Biochemist: This site asks for three things at once. A strand on the target offers backbone that wants partners, greasy side chains want to be covered, and acidic residues on nearby helices want charge or hydrogen bonds. Satisfying one can spoil another. The target is an RNA polymerase sigma-70 region 4 domain-containing protein from Streptosporangiaceae, and the binder is a 73-residue miniprotein.

Target sequence: MTADRVDVHVTMAGNLWLAQVDGVAGGMSARTLRELHADVAEGLPFLFGDRERPPSPVFHYTLPGLSEQDLDDFAALQRQAAAIAEDYTRTLKKRVKHMHELGLSDSDIGELLGLTKQRIQQIRTNANDEARQSG

Starting binder: MKELFLLIAEALESEGIDVTKYKIFLKLEGKNLKIIIKGKDLKAEKIKRILLKSFKERGYKVIKLEVKEIKNR

How does the starting binder meet that surface?

Structural biologist: Its first strand lies along the target strand, where the backbones of binder Ile24, Leu26 and Leu28 pair with target Ser29, Gly27 and Ala25. Binder Phe5, on helix 1, covers target Leu18, Gly27, Met28 and Ser29. Binder Lys23 and Lys38 form salt bridges with target Asp39 and Glu42. Keep in mind that the structures and the effects we discuss are all computer predictions judged at the interface, not measurements.

Biochemist: The first candidate combines p.Leu26Val and p.Lys38Glu. Leu26 sits mid-strand, its backbone paired with target Gly27, and Lys38, on strand 2, holds target Glu42 by charge. What happens?

Structural biologist: The pair is predicted to be harmful, so the starting design remains the current lead. The model can't place the changed residues with confidence, so there are no new contacts to read. Glu38 would put a negative charge where a positive one met Glu42, which probably hurts, but the share due to Val26 is unknown.

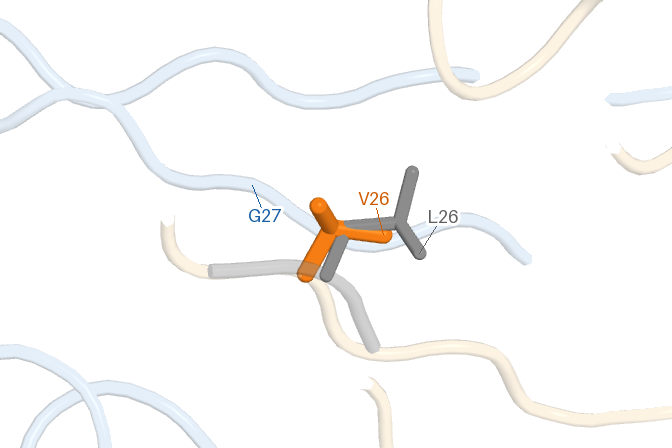
Close-up of p.Leu26Val near target Gly27, with the old side chain in gray, the new one in orange and the target in blue. These views use one predicted model apiece and draw its polar contacts as dashes; the description keeps to bonds found in a majority of the models.

Biochemist: Next come p.Lys40Arg, in a loop, and p.Lys64Met, on strand 3. Neither lysine has a steady contact with the target. Does either swap matter?

Structural biologist: Together they are superior by the score, and this candidate becomes the current lead. Arg40 still touches nothing steadily, while Met64 now rests against target Phe46. A flexible, nonpolar side chain probably suits that aromatic ring better than a charged one. That makes Met64 the likelier contributor, though the two aren't tested apart.

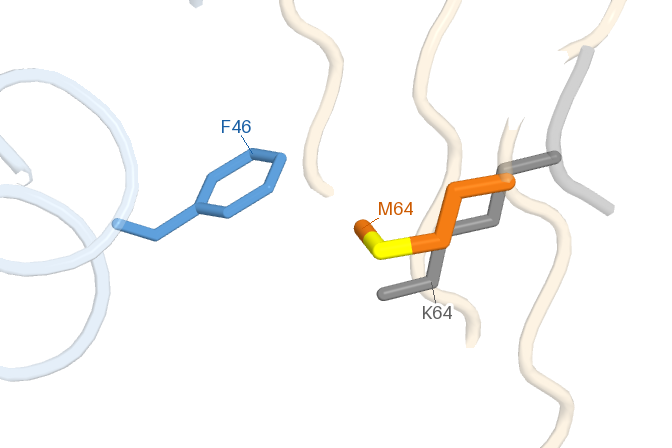
Close-up of p.Lys64Met with target Phe46.

Biochemist: Now p.Met1Gln and p.Lys23His. Met1, in the leading loop, lies against target Gln20, Ala25 and Gly26. Lys23 opens strand 1, touching target Glu35 and Asp39 and bridging to Asp39 by charge.

Structural biologist: Predicted binding is improved, and both swaps are carried forward. Gln1 keeps its three neighbors and adds a side-chain hydrogen bond to the backbone of target Val24. His23 still touches both acids, with a hydrogen bond to Asp39 in place of the salt bridge. Both new side chains can hydrogen-bond, which may help, but the gain can't be divided between them.

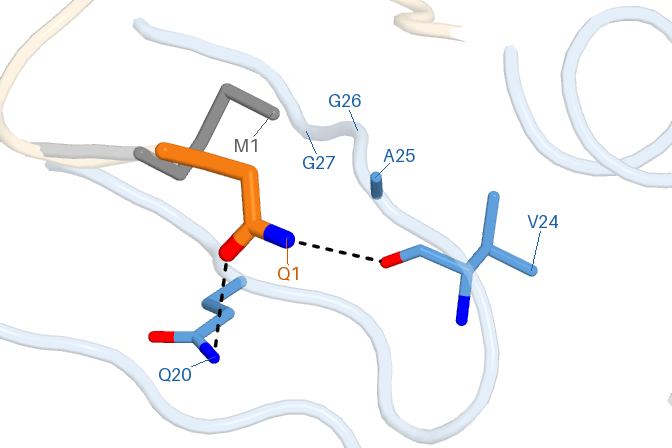
Close-up of p.Met1Gln with target Gln20, Val24, Ala25, Gly26 and Gly27.

Biochemist: The next candidate has p.Gln1Arg and p.Phe5Tyr. We've just seen what Gln1 touches. Phe5 covers target Leu18, Gly27, Met28 and Ser29. Tyrosine keeps the ring and adds a hydroxyl, so is that a bonus?

Structural biologist: The combination is predicted to bind much worse, and the lead doesn't change. Tyr5 keeps every Phe5 contact and even gains hydrogen bonds to the backbone of target Gly27 and Met28. Arg1, however, only grazes Gln20, Ala25 and Gly26, and the bond to Val24 is gone. The weakened contact at position 1 may be part of the loss, and the extra bonds at Tyr5 clearly don't make up for it.

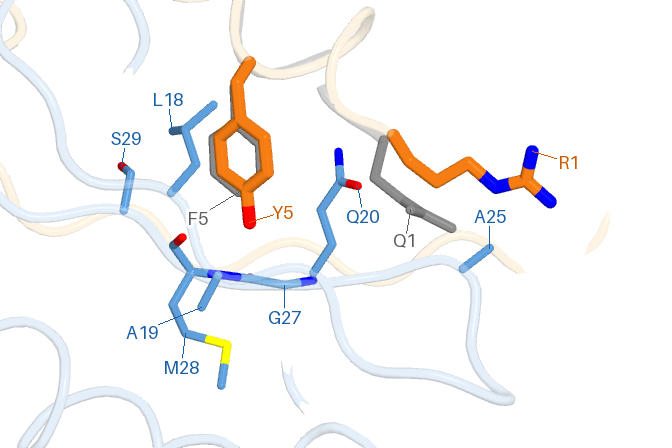
Close-up of p.Phe5Tyr and p.Gln1Arg with target residues including Leu18, Gln20, Ala25, Gly27, Met28 and Ser29.

Biochemist: Back to strand 1, with p.Ile24Ala and p.Leu26Phe. Both old residues pair through their backbones, Ile24 with target Ser29 and Leu26 with target Gly27.

Structural biologist: This one is inferior by a wide margin, so the lead stays. Yet both backbone pairings survive, Phe26 adds contact with target Gly26 and Gly27, and binder Lys27 newly touches target Val24. The contacts don't explain the drop. One possibility is that Ala24 is too small to fill the space isoleucine occupied, but Phe26 could equally be at fault.

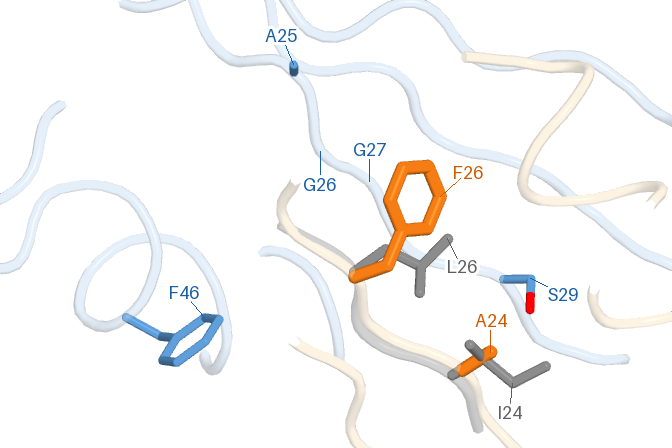
Close-up of p.Leu26Phe and p.Ile24Ala with target Ala25, Gly26, Gly27, Ser29 and Phe46.

Biochemist: Then p.Gln1Met, which restores the original first residue, and p.Lys2Asn, at the start of helix 1. Gln1 has its hydrogen bond to the Val24 backbone, and Lys2 lies against target Leu18.

Structural biologist: Predicted binding is improved again, and this candidate becomes the current lead. Met1 keeps Gln20, Ala25 and Gly26 but gives up the bond to Val24. Asn2 still touches Leu18, now without a charge beside that nonpolar side chain, which may be the benefit. Position 1 has now changed in both directions within improving pairs, so its own preference is unclear.

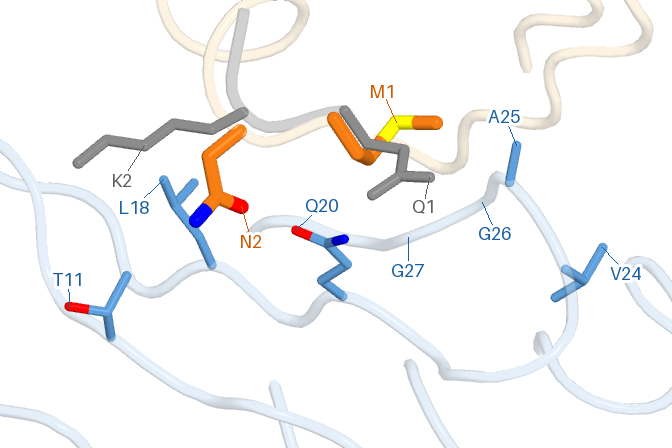
Close-up of p.Gln1Met and p.Lys2Asn with target residues including Leu18, Gln20, Val24, Ala25 and Gly26.

Biochemist: The tyrosine returns in p.Phe5Tyr, this time with p.Phe25Asn. Phe25, on strand 1, now touches target Met28, Asp39, Gly43 and Phe46.

Structural biologist: That pair is predicted to be severely harmful and is dropped. The model gives no trustworthy placement for either new residue, so we can't list contacts. Asparagine is small and polar, a poor substitute for an aromatic ring beside Met28 and Phe46, so Asn25 probably costs a good deal. Tyr5 has now appeared in two heavy losses, each time with company.

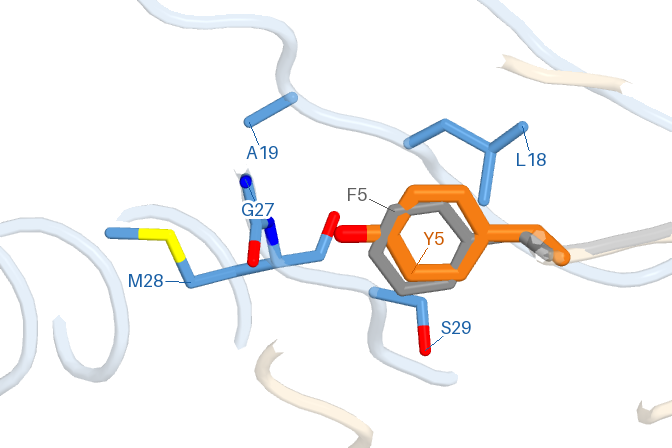
Close-up of p.Phe5Tyr with target Leu18, Ala19, Gly27, Met28 and Ser29.

Biochemist: What about p.Ile24Ser with p.Val62Ile? Ile24 still pairs with the backbone of target Ser29, and Val62 sits in a loop without steady target contact.

Structural biologist: It is predicted to bind worse, so the lead holds. Ser24 keeps the backbone pairing and Ile62 touches nothing. Elsewhere, binder Leu6 reaches target Ala13 and Lys38 gains contact with Glu42, but binder Thr20 loses target Asn15 and Leu16. Swapping a greasy side chain for a small polar one is the likelier problem, though this candidate alone can't prove it.

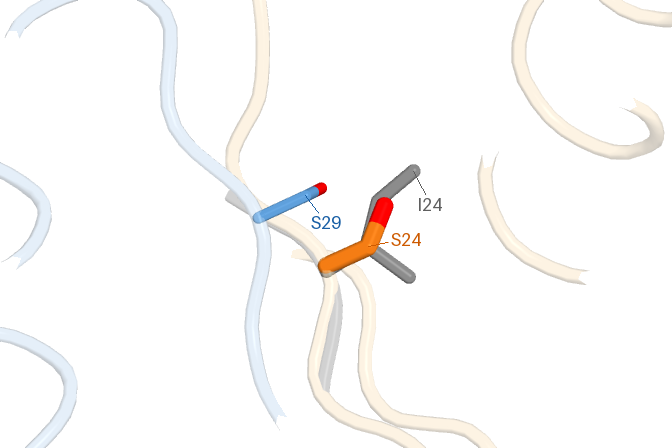
Close-up of p.Ile24Ser with target Ser29.

Biochemist: The same serine can be paired differently, as p.Asn2Glu with p.Ile24Ser. Asn2 touches target Leu18, and Ile24 is as before.

Structural biologist: Again inferior by the score, and not kept. Glu2 touches target Ala13 as well as Leu18, and Ser24 retains its backbone pairing, but Thr20 again lets go of Asn15 and Leu16. That repeated loss accompanies Ser24 in both candidates, which hints that the strand swap disturbs the neighboring loop.

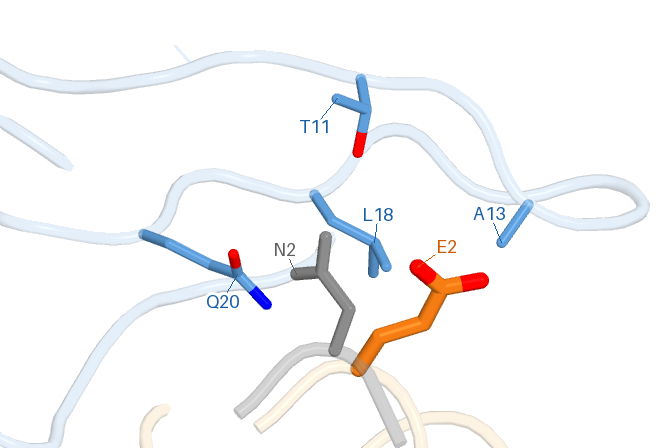
Close-up of p.Asn2Glu with target Thr11, Ala13, Leu18 and Gln20.

Biochemist: Now p.Ile24Ser joins p.Gly39Leu. Gly39 is on strand 2 and has no steady contact with the target, while Ile24 has only its backbone pairing with Ser29.

Structural biologist: Predicted binding is sharply reduced, and the lead is unchanged. On paper the polar contacts look richer. Ser24 adds a hydrogen bond to Ser29, His23 gains one to target Glu35, and Arg40 forms a salt bridge with Glu35. Binder Val19 also meets target Arg31, but Thr20 loses Asn15 and Leu16 once more. Leu39 touches nothing, so its part can't be read from the contacts. Replacing glycine with a bulky residue may strain the binder itself.

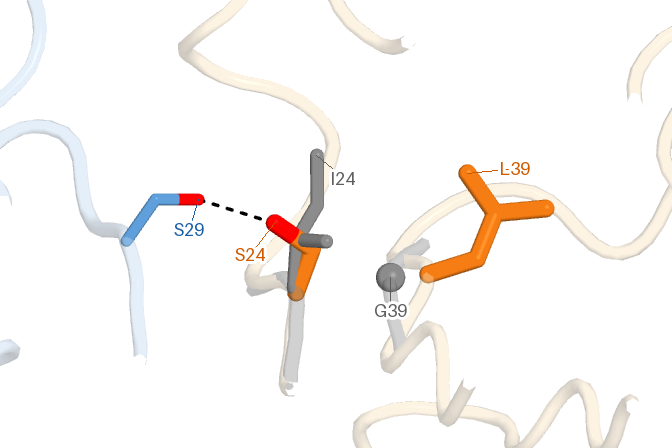
Close-up of p.Ile24Ser and p.Gly39Leu with target Ser29.

Biochemist: And p.Ala9Pro with p.Ile24Ser? Ala9 lies within helix 1 and only brushes target Leu16.

Structural biologist: This is another large predicted loss, so nothing is carried forward. Pro9 makes firmer contact with Leu16, Ser24 gains further hydrogen bonds to Ser29, and Asn2 bonds to target Gln20. In exchange, Asn2 leaves Leu18 and Thr20 leaves Leu16. Proline commonly disrupts helices, so it probably adds to whatever Ser24 costs.

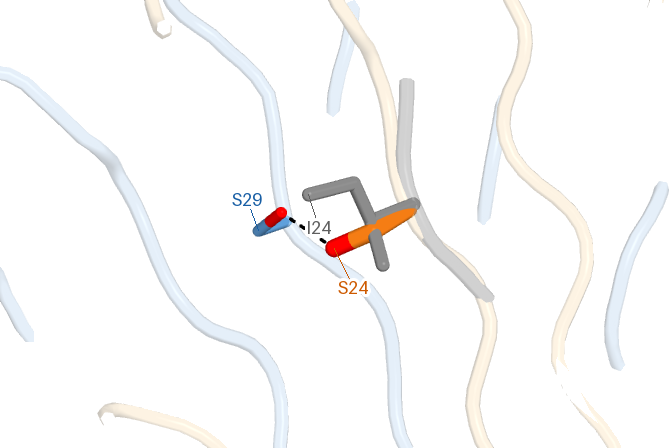
Close-up of p.Ile24Ser with target Ser29.

Biochemist: Let's see p.Asn2Glu without the serine, alongside p.Ile63Val. Asn2 touches Leu18, and Ile63 is a loop residue with no steady target contact.

Structural biologist: Predicted binding is essentially unchanged, so the current lead is retained. Glu2 still lies against Leu18, and Val63 touches nothing. Glutamate therefore seems tolerable at position 2, unless Val63 hides a small cost. That shifts suspicion for the earlier Glu2 candidate toward Ser24.

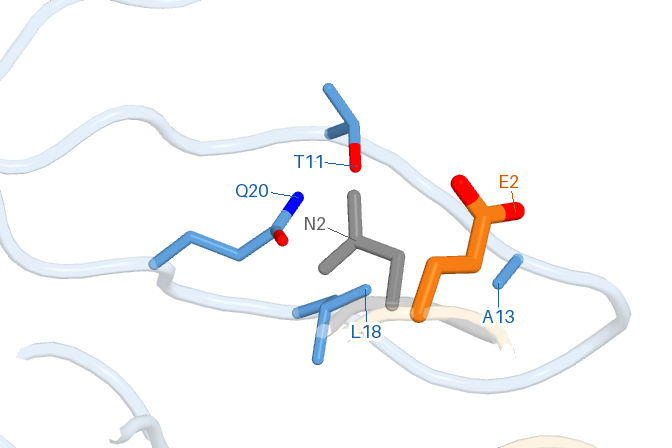
Close-up of p.Asn2Glu with target Thr11, Ala13, Leu18 and Gln20.

Biochemist: Next, p.Tyr22Asn and p.Ile36Tyr. Tyr22, in the loop before strand 1, only brushes target Ser29 and Ala30. Ile36, on strand 2, sits against target Phe46.

Structural biologist: The candidate is predicted to bind far worse, and the lead stands. Asn22 just grazes Ser29. Tyr36 loses Phe46 and lightly touches Glu42 instead, while Thr20 loses Leu16. Giving up a nonpolar contact with Phe46 is a likely cost, although Asn22 may contribute too.

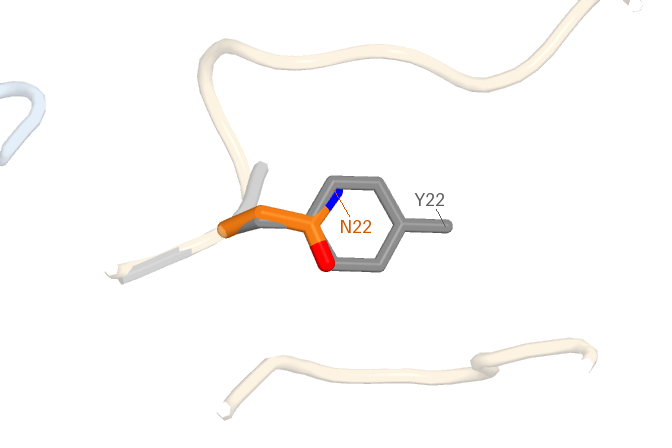
Close-up of p.Tyr22Asn, with no target residue near enough to be drawn.

Biochemist: Could a larger ring help on helix 1? The swaps are p.Leu6Phe and p.Tyr22His. Leu6 only brushes target Ala13, and Tyr22 has its light touch on Ser29 and Ala30.

Structural biologist: They are predicted to be harmful together, so the lead remains. Phe6 does gain solid contact with Ala13 and Leu18, and His22 grazes the same two residues as tyrosine did. By contacts alone this looks like progress, so the list doesn't explain the result.

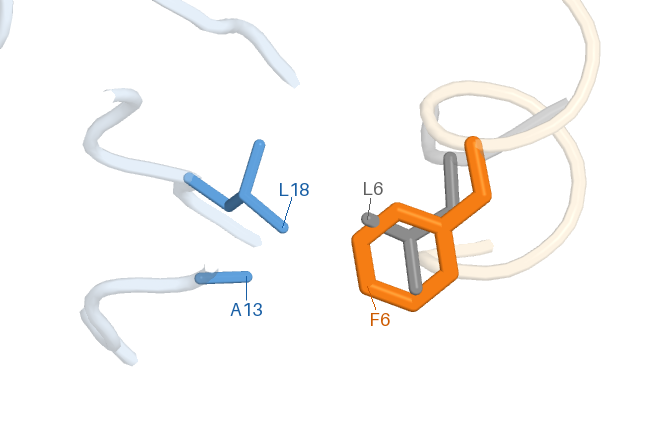
Close-up of p.Leu6Phe with target Ala13 and Leu18.

Biochemist: A gentler change at the strand is p.Ile24Val, here with p.Lys34Val. Ile24 pairs with Ser29, and Lys34, on strand 2, lies along target Phe46.

Structural biologist: Even so, it is inferior by the score and isn't adopted. Val24 keeps the backbone pairing, but Val34 no longer reaches Phe46. Binder Ile36 also leaves Phe46, Phe25 trades Asp39 for target Leu47, and Lys27 loses its hydrogen bond to the Leu47 backbone. Valine is shorter than lysine, which probably explains the lost contact at position 34. Val24's share is open.

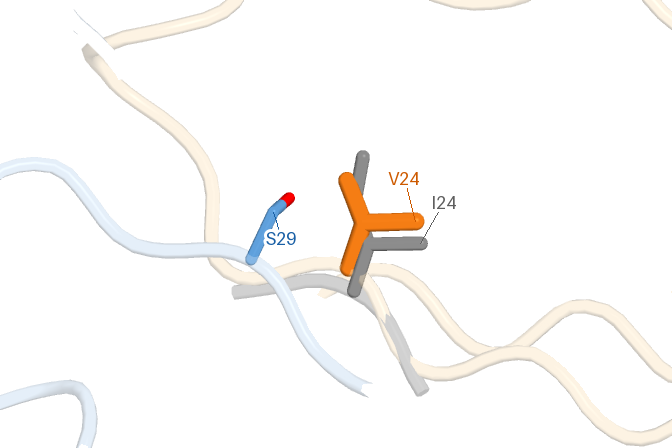
Close-up of p.Ile24Val with target Ser29.

Biochemist: Now p.Leu26Gly with p.Lys38Arg. Leu26 pairs with target Gly27, and Lys38 holds Glu42 through its charge.

Structural biologist: Predicted binding falls steeply, and the lead is kept. Neither new residue is placed confidently, so the contacts are silent. Arg38 would preserve the positive charge, whereas Gly26 removes a whole side chain and makes the strand more flexible. Gly26 is therefore the stronger suspect, not a proven one.

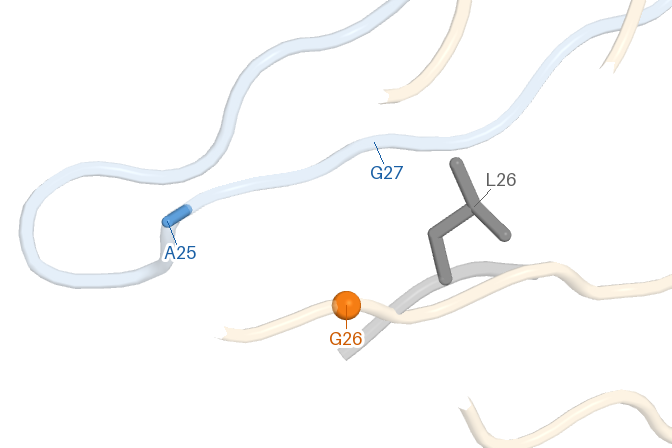
Close-up of p.Leu26Gly with target Ala25 and Gly27.

Biochemist: What if the lysine comes back, as p.His23Lys with p.Leu26Val? His23 touches Glu35 and Asp39, with a hydrogen bond to Asp39, and Leu26 is paired with Gly27.

Structural biologist: The result is much worse by prediction, so His23 and Leu26 both stay in the lead. Lys23 regains the salt bridge to Asp39 but loses Glu35. Val26 keeps its backbone pairing, and Phe25 picks up Glu42. A restored salt bridge evidently isn't enough to rescue this pair, and the loss can't be assigned to one swap.

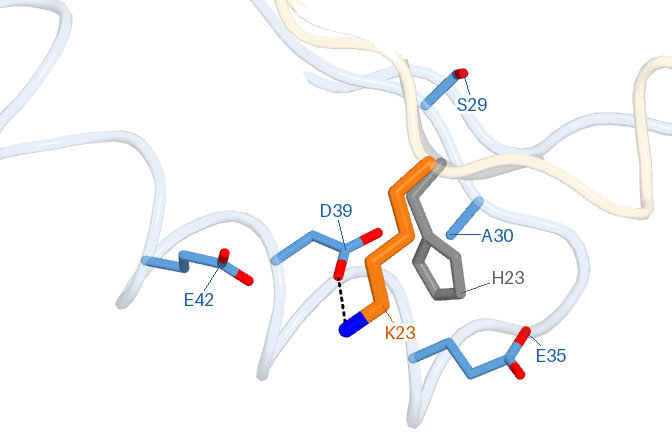
Close-up of p.His23Lys with target Ser29, Ala30, Glu35, Asp39 and Glu42.

Biochemist: Then p.Leu28Phe and p.Ile36Val. Leu28, near the end of strand 1, pairs with the backbone of target Ala25, and Ile36 rests on Phe46.

Structural biologist: The pair is predicted to be harmful and is set aside. Phe28 keeps the pairing and adds side-chain contact with Ala25, Val36 stays on Phe46, and Asn2 bonds to Gln20. But Phe25 and Lys34 both lose Phe46. That thinner cover over a large nonpolar ring probably matters, whichever swap causes it.

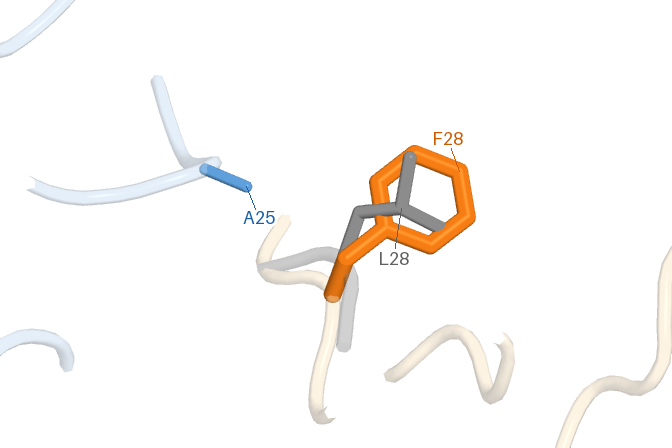
Close-up of p.Leu28Phe with target Ala25.

Biochemist: So which design is the overall best?

Structural biologist: It is the lead set by p.Gln1Met with p.Lys2Asn. Compared with the start, it carries p.Lys2Asn, p.Lys23His, p.Lys40Arg and p.Lys64Met, with Met1 back in place, and it is predicted to bind far better.

Final design: MNELFLLIAEALESEGIDVTKYHIFLKLEGKNLKIIIKGRDLKAEKIKRILLKSFKERGYKVIMLEVKEIKNR

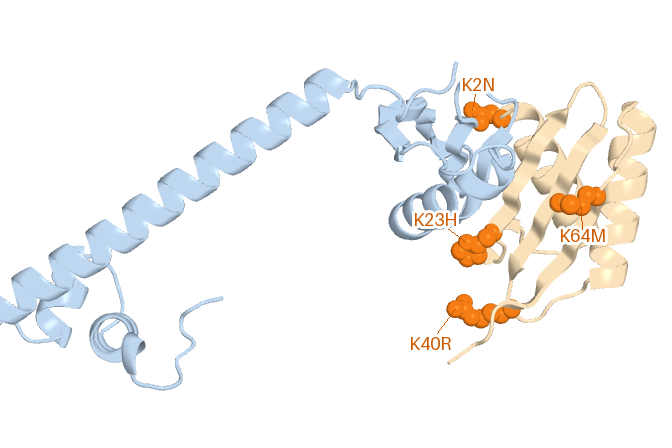
The whole final complex, with the target in pale blue, the binder in pale orange and the side chains that differ from the start as orange spheres.

Biochemist: What does this target want from a binder?

Structural biologist: The predictions favor a nonpolar strand 1 that pairs with the target's strand. Keep Ile24 and Leu26. Alanine, serine and valine at 24, and valine, phenylalanine and glycine at 26, all appear only in losing pairs, even where the backbone pairing survives. Leu28 is the safer choice too, on thinner evidence.

Aromatic side chains suit positions 5 and 25. Phenylalanine is favored over tyrosine at 5, and over asparagine at 25, though never in isolation. Around target Phe46, Met64, Ile36 and the long Lys34 provide cover that is worth protecting.

Facing the acids, His23 is the favored partner for Glu35 and Asp39, and a positive charge at 38 makes sense opposite Glu42. At position 2, asparagine does well and glutamate seems tolerated. Position 1 is unsettled between methionine and glutamine, while arginine fares badly in its one pairing.

Avoid a negative charge at 38, proline within helix 1 and bulk at Gly39, remembering that each was tried only alongside another swap. Above all, don't just count contacts: several candidates gain hydrogen bonds or greasy contact and are still predicted to bind worse.